Tuning a minibinder against Gar1

The target is Gar1 from Methanococcaceae, a protein of the H/ACA RNA-protein complex, and the starting design is a 94-residue minibinder. All the structures and binding effects that follow are predicted by computer, not measured.

Target sequence: MGVIILKKVKLLHRTPKGKLIGITSVQPQINSFVFFKDGKKKIGKIYDIFGPANKPYVKIIPLNDSTAESALKSQEAYISNEDKKRRNKRDSGKRFGKK

Starting design: SPRLRVKGVEIISENAESDDTLIVHFRVTLEDENGIEESWFSRIRIIRKGDFAVIVFRGNFSLRIQERIVRIIREMLPELIPEKVIFLSEPPNQ

Computed backbone of the complex, before any changes:
């Protein structure tokens, strides 16, 4: 029996290209979803992680402009602390690094 | 400033952006002369140009640190980064 723990991301601002910038204390997974406080409504996907590992910044591609503005108004986003069920795999040589 | 060394690199994700471009997200652990460690998340874009690659770093790593990170990543991702590389930095995000 497991417990799903939502980890908080503090949303700071949007980039000129419309992505959300947040800061957190955990390592989120690239391409995982982030949610509103209810843990159900999606805000967007983790696009990028950068900065100090103990307090990293995240860049999120929001689902749309309206969702991004609602999320910024609350200043909060939430990610799941589930075990990783998917790992990013390297594409076949056909897409990169062909010999 | 203190001479930092690369203690380790952990690859977080690898995603092909195109047939000739791979994005690698990683965590690097640096150590100063006093043994104090710090870790950073960052990424590189690897752009294959025939027998060489352009490596585009984000952030303020010195060239020495960049070369060491790429050397470690090359060992972890065999045959994807040629020996001949050119280092560039990402422009400021707009």
């Amino acid at each position: 029996m497991g417990v799903i723990i939502l980890k908080k991301v503090k949303l700071l601002h949007r980039t000129p290209k419309g992505k959300l910038i947040g800061i957190t204390s955990v390592q989120p997974q690239i391409n995982s979803f982030v949610f509103f406080k209810d843990g159900k409504k999606k805000i967007g996907k983790i696009y990028d992680i950068f900065g100090p590992a103990n307090k990293p910044y995240v860049k999120i591609i929001p689902l749309n402009d309206s969702t991004a503005e609602s999320a910024l108004k609350s200043q909060e986003a939430y990610i799941s602390n589930e075990d990783k069920k998917r790992r990013n795999k390297r594409d076949s040589g056909k897409r990169f690094g062909k010999k | 400033s203190p001479r930092l060394r690369v203690k380790g690199v952990e690859i977080i994700s690898e995603n092909a952006e195109s047939d000739d471009t791979l994005i690698v997200h990683f965590r690097v652990t640096l150590e100063d002369e006093n043994g104090i460690e710090e870790s950073w998340f960052s990424r590189i874009r690897i752009i294959r140009k025939g027998d060489f690659a352009v490596i585009v770093f984000r952030g303020n790593f010195s060239l020495r640190i960049q070369e060491r990170i790429v050397r470690i990543i090359r060992e972890m991702l065999p045959e994807l980064i040629p020996e001949k590389v050119i280092f560039l930095s990402e422009p400021p995000n707009q």

The binder meets Gar1 with a sheet of strands. On its third strand, Ser39 and Phe41 form backbone hydrogen bonds with Gar1's Ala53 and Gly51. The binder's His25, Arg43 and Arg58 gather around the target's Asp48, while its Leu22, Ile46, Arg48 and Leu80 touch Phe96 in the target's tail. Each candidate is compared with the parent, the best design so far.

The first candidate, N15D/L22M/L80M, leaves predicted binding about the same. Position 15, on the first strand, only brushes Gar1's Ile30 and Asn31 before and after. Neither methionine keeps the leucines' contact with the target's Phe96, and the binder settles a little differently. Those tail contacts may be dispensable, though simultaneous changes can mask one another.

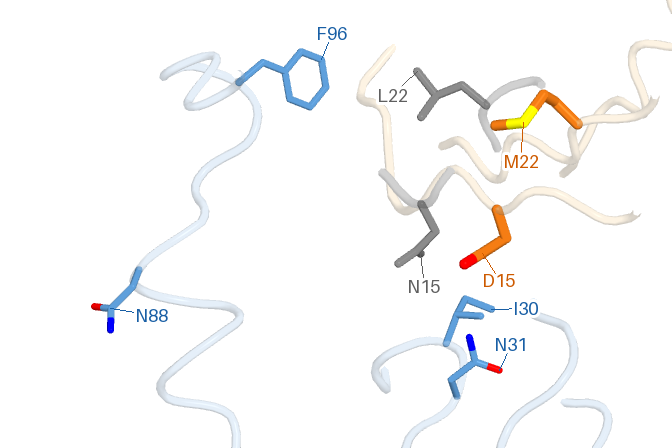
N15D and L22M near Gar1's Ile30, Asn31, Asn88 and Phe96, with old side chains in gray, new ones in orange and target residues in blue. These views use one predicted model apiece and draw its polar contacts as dashes; a bond that most other predictions lack is treated as absent in the text.

With H25N, predicted binding is weaker. The second-strand histidine rests against Gar1's Ile30 and hydrogen bonds to Asp48, whereas asparagine merely grazes both. The smaller amide probably cannot match a ring that offers a packing surface and a polar partner together.

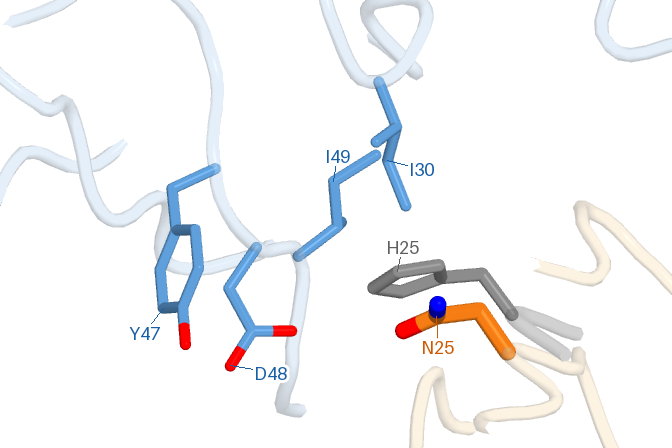
H25N beside Gar1's Ile30, Tyr47, Asp48 and Ile49.

R58D makes no real difference to predicted binding. On the fourth strand, the arginine forms a salt bridge with Gar1's Asp48 and leans on Phe50. Aspartate gives up both and puts a negative charge near Asp48. That looks costly, and the contacts do not explain why it is tolerated.

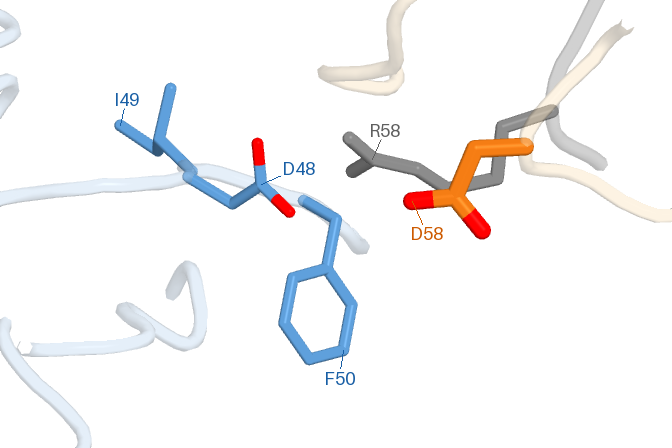
R58D beside Gar1's Asp48, Ile49 and Phe50.

Predicted binding also holds level with R58F. The phenylalanine keeps the contact with the target's Phe50 but cannot form the salt bridge. Together, these two substitutions suggest that the bridge adds little, perhaps because the binder's His25 and Arg43 already engage Asp48.

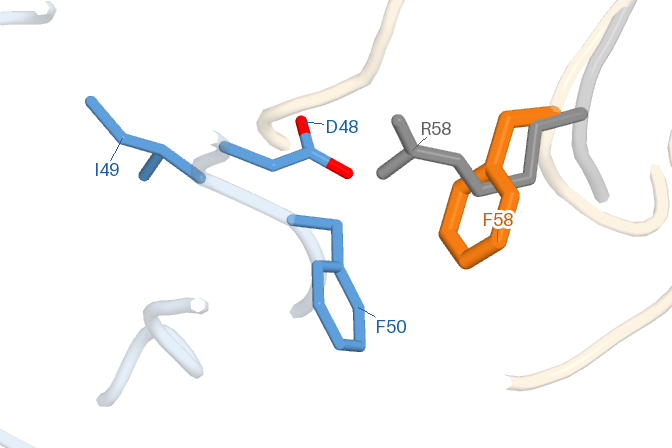
R58F beside Gar1's Asp48, Ile49 and Phe50.

I12A makes predicted binding much weaker. The first-strand isoleucine lies against Gar1's Gln27, which alanine does not reach, and the binder's Phe41 loses touch with Gln27 too. A new contact between the binder's Glu14 and the target's Arg90 does not compensate. Isoleucine's bulk seems to support this part of the interface, and its branched shape also suits a strand better.

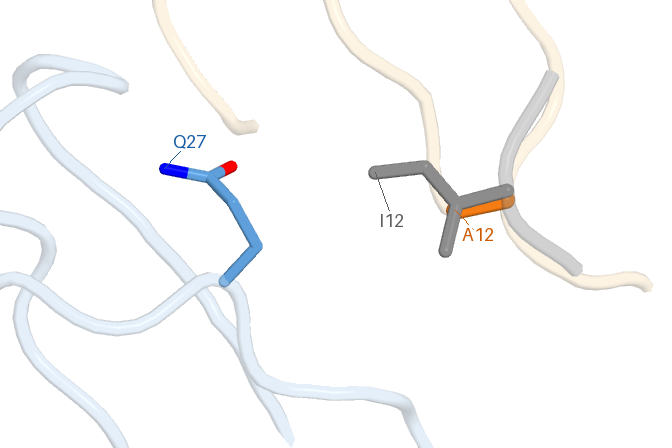
I12A and Gar1's Gln27.

For P78Y, predicted binding is essentially unchanged. Neither proline nor tyrosine at this loop position engages Gar1 consistently. Elsewhere, the binder's Arg27 leaves the target's Ala53 at no apparent cost.

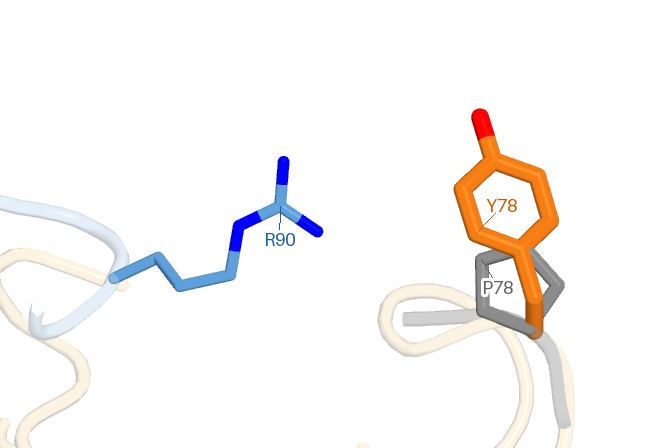
P78Y with Gar1's Arg90.

D19E leaves predicted binding where it was. The loop aspartate skims Gar1's Arg95, Phe96 and Gly97. Glutamate, longer but equally charged, makes no lasting contact, and the binder repositions. So faint a touch was probably worth little.

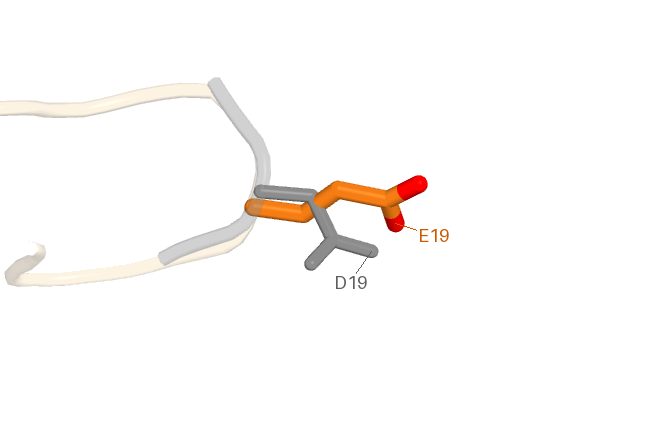
D19E, with the old binder laid onto the new pose and no target residue near enough to draw.

A16V has little effect on predicted binding. The first-strand alanine just reaches Gar1's Arg95, while the larger valine sits against Ser92. The tail is rich in glycine and charged residues and may be too mobile to reward a small nonpolar contact.

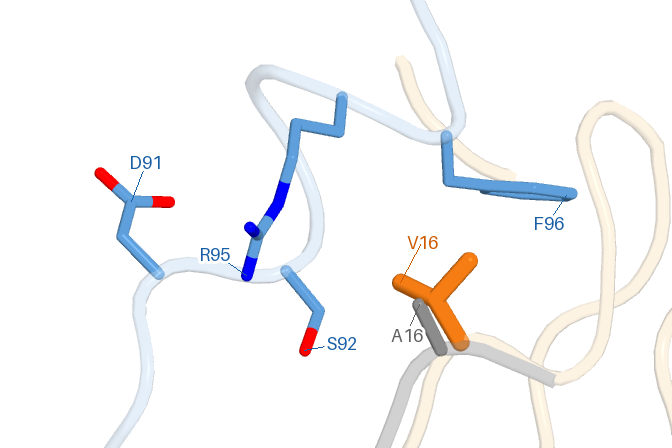
A16V near Gar1's Asp91, Ser92, Arg95 and Phe96.

With F41Y, predicted binding is on a par with the parent's. Phenylalanine nestles among Gar1's Gln27, Ile49, Phe50, Ala53 and Pro56. Tyrosine preserves all of this and the backbone bond to Gly51, and adds a hydrogen bond to Gln27. The new bond may simply replace ones that both partners would make with water.

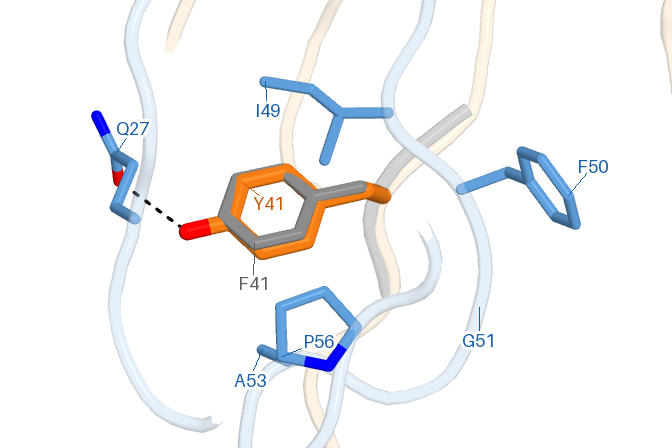
F41Y among Gar1's Gln27, Ile49, Phe50, Gly51, Ala53 and Pro56.

P78K does not noticeably move predicted binding. Like proline and tyrosine, lysine finds no regular partner on Gar1, and the binder's Arg27 again parts from the target's Ala53. This loop position appears permissive.

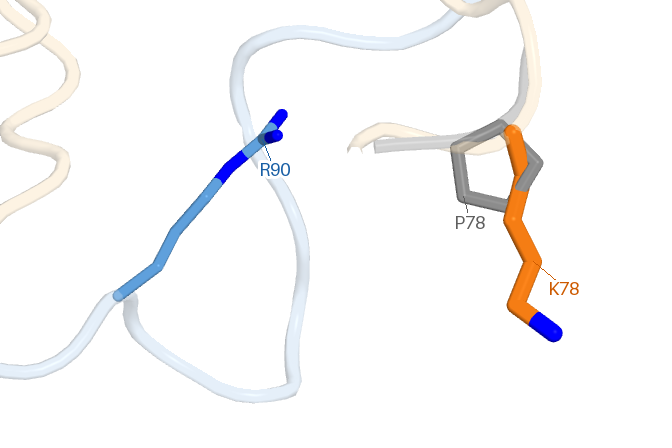
P78K with Gar1's Arg90.

Predicted binding is weaker for S18E/F41Y/L77I. The binder's Tyr41 makes the same contacts as it did alone. On the first strand, Glu18 loses serine's light touch on Gar1's Arg95 and Phe96, and loop position 77 stays off the target. The binder shifts, and its Arg43 no longer nestles against the target's Asp48. Since F41Y alone is neutral, the cause likely lies in the other substitutions or the combination.

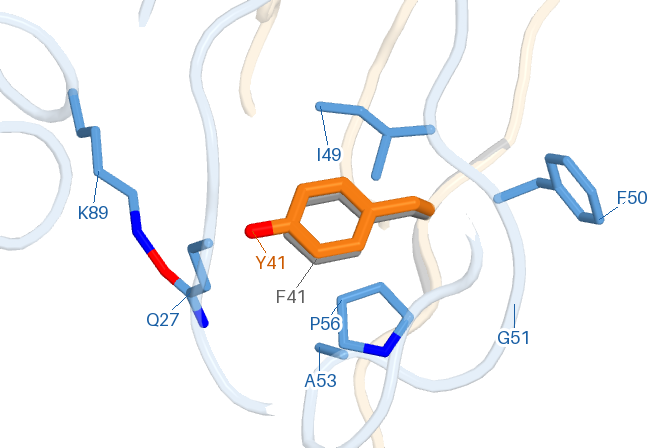
F41Y near Gar1's Gln27, Phe50, Pro56 and Lys89, with the old binder laid onto the new pose.

E14L gives much the same predicted binding as the parent. The first-strand glutamate hovers near Gar1's Asn88, Lys89 and Arg90. Leucine lies against Lys89 and makes a backbone hydrogen bond to Ser92, which the binder's Ala16 now touches too. Once again, extra contact with the tail brings no clear gain.

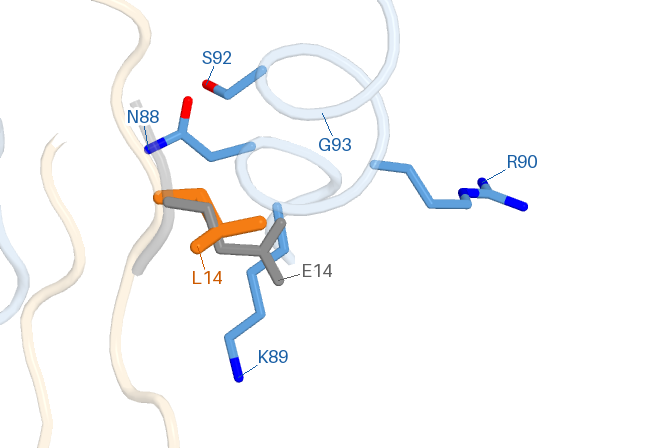
E14L beside Gar1's Asn88, Lys89, Arg90, Ser92 and Gly93.

F41E/L77A/L80R makes predicted binding far weaker. The binder cannot be placed reliably, so its new contacts are unknown. In the parent, Phe41 fills a largely nonpolar patch on Gar1, Leu80 touches the target's Phe96, and Leu77 stays clear of the target. Replacing the ring with a charged glutamate is the likeliest problem, but the loop substitutions could contribute, perhaps by disturbing the fold.

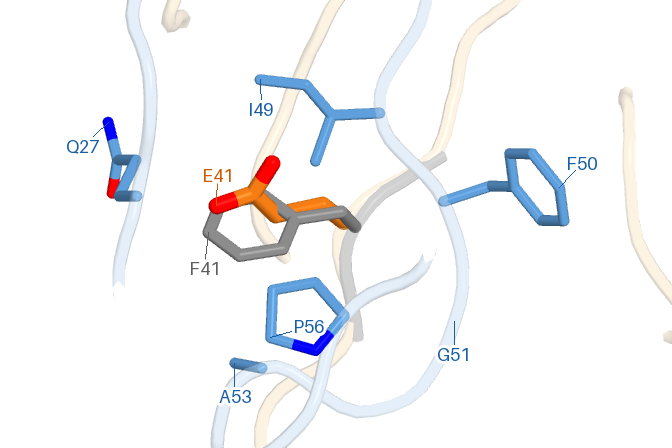
F41E among Gar1's Gln27, Ile49, Phe50 and Pro56, with the variant laid onto the parent's pose.

H25D/F41Y/P78E yields weaker predicted binding. The binder's Asp25 still touches Gar1's Ile30, but sets a negative charge beside Asp48 where histidine made a hydrogen bond. Tyr41 trades the target's Gln27 for Pro28, Glu78 stays off the target, and the binder's Glu14 gains bonds to Gar1's Arg87 and Asn88. Given the H25N result, losing histidine is the leading suspect, although H25D is not tested alone.

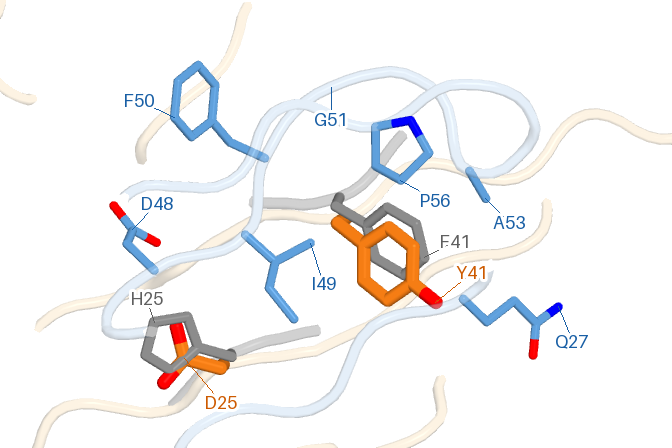
F41Y and H25D near Gar1's Gln27, Asp48, Ile49 and Phe50.

With I23R, predicted binding is stronger. The second-strand isoleucine has no lasting contact with Gar1, but arginine reaches Tyr47. Its long chain and flat, charged tip are a plausible match for an aromatic ring. The binder's Arg45 also gains a hydrogen bond to Tyr47, and its Asn15 one to the target's Asn31, while its Arg27 and Arg43 lose some packing. This candidate becomes the parent.

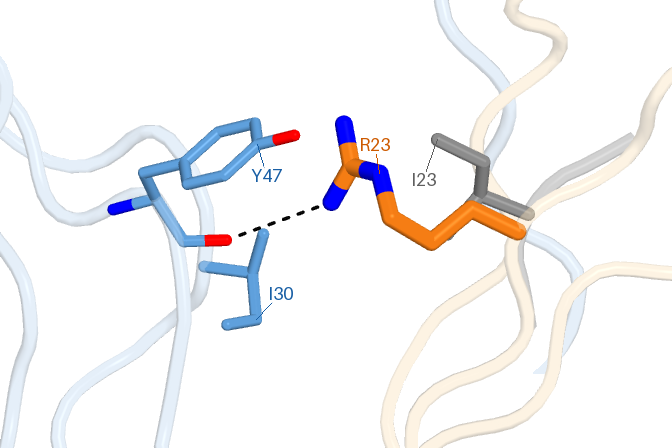
I23R beside Gar1's Ile30 and Tyr47.

Adding S39P/R58L/L80D makes predicted binding stronger again. The binder's Pro39 keeps the backbone bond to Gar1's Ala53 and also presses against that residue. Leu58 swaps the salt bridge for close contact with the target's Asp48 and still touches Phe50. Asp80 lets go of Gar1's Phe96, which the binder's Glu79 picks up.

Meanwhile, the binder's Arg23 gains a salt bridge to Asp48, and His25 bonds to the backbone of the target's Tyr47. Removing Arg58 may free Asp48 for Arg23, and an added acid may suit the basic tail, but this candidate cannot separate the effects. All three substitutions pass into the new parent.

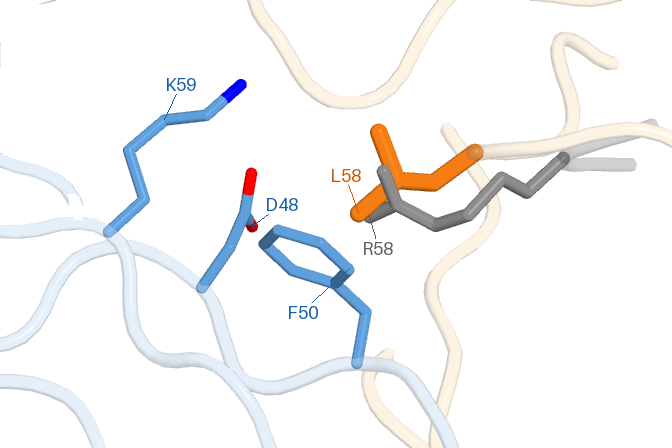
R58L beside Gar1's Asp48, Phe50 and Lys59.

The reversion P39S leaves predicted binding about level. Serine retains the backbone bond to Gar1's Ala53 and loses only proline's snug contact with it. The previous gain therefore probably comes from R58L, L80D or both. The parent keeps Pro39.

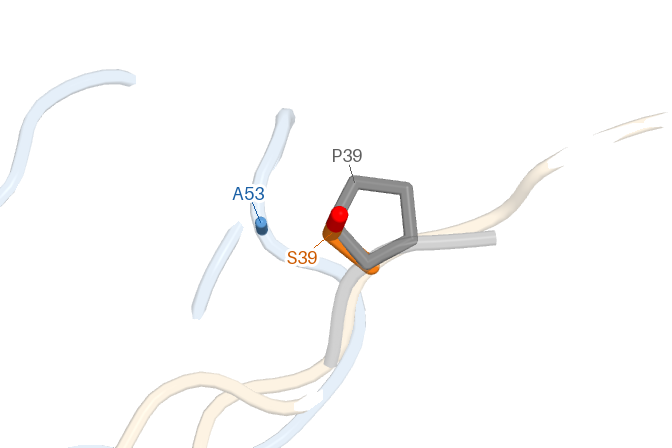
P39S beside Gar1's Ala53.

The best design carries I23R/S39P/R58L/L80D. Its predicted binding is much stronger than the starting design's, and its interface is modelled with confidence.

Final design: SPRLRVKGVEIISENAESDDTLRVHFRVTLEDENGIEEPWFSRIRIIRKGDFAVIVFLGNFSLRIQERIVRIIREMLPEDIPEKVIFLSEPPNQ

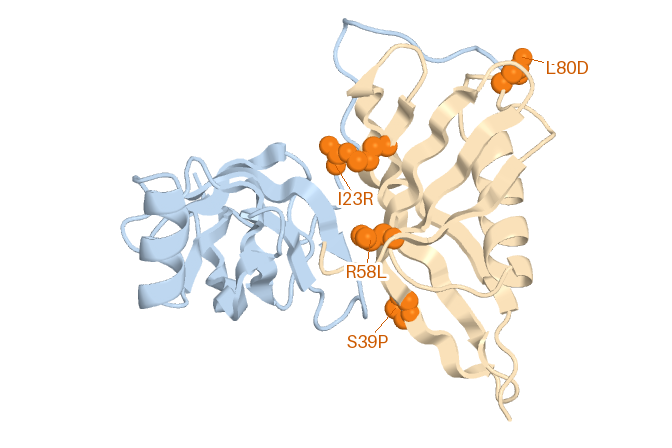
The final complex, with Gar1 in pale blue, the binder in pale orange and side chains that differ from the start as orange spheres.

The predictions favor a binder that makes backbone hydrogen bonds to Gar1's Gly51 and Ala53 and fills the patch by Ile49, Phe50 and Pro56 with an aromatic ring. Phenylalanine or tyrosine serves at binder position 41, and either serine or proline at 39. Position 12 needs bulk like isoleucine's against the target's Gln27. Around Gar1's Tyr47 and Asp48, the preferred partners are arginine at binder position 23 and histidine at 25. Position 58 need not be charged, and leucine fits there in the best design.

The predictions argue against shrinking the binder's Ile12 or replacing its His25 with asparagine. Acids at binder positions 25 and 41 also look worth avoiding, though that evidence comes from combined substitutions. Extra contacts with Gar1's tail earn little by themselves, so the target's Gln27 and the stretch from Tyr47 to Pro56 deserve attention first.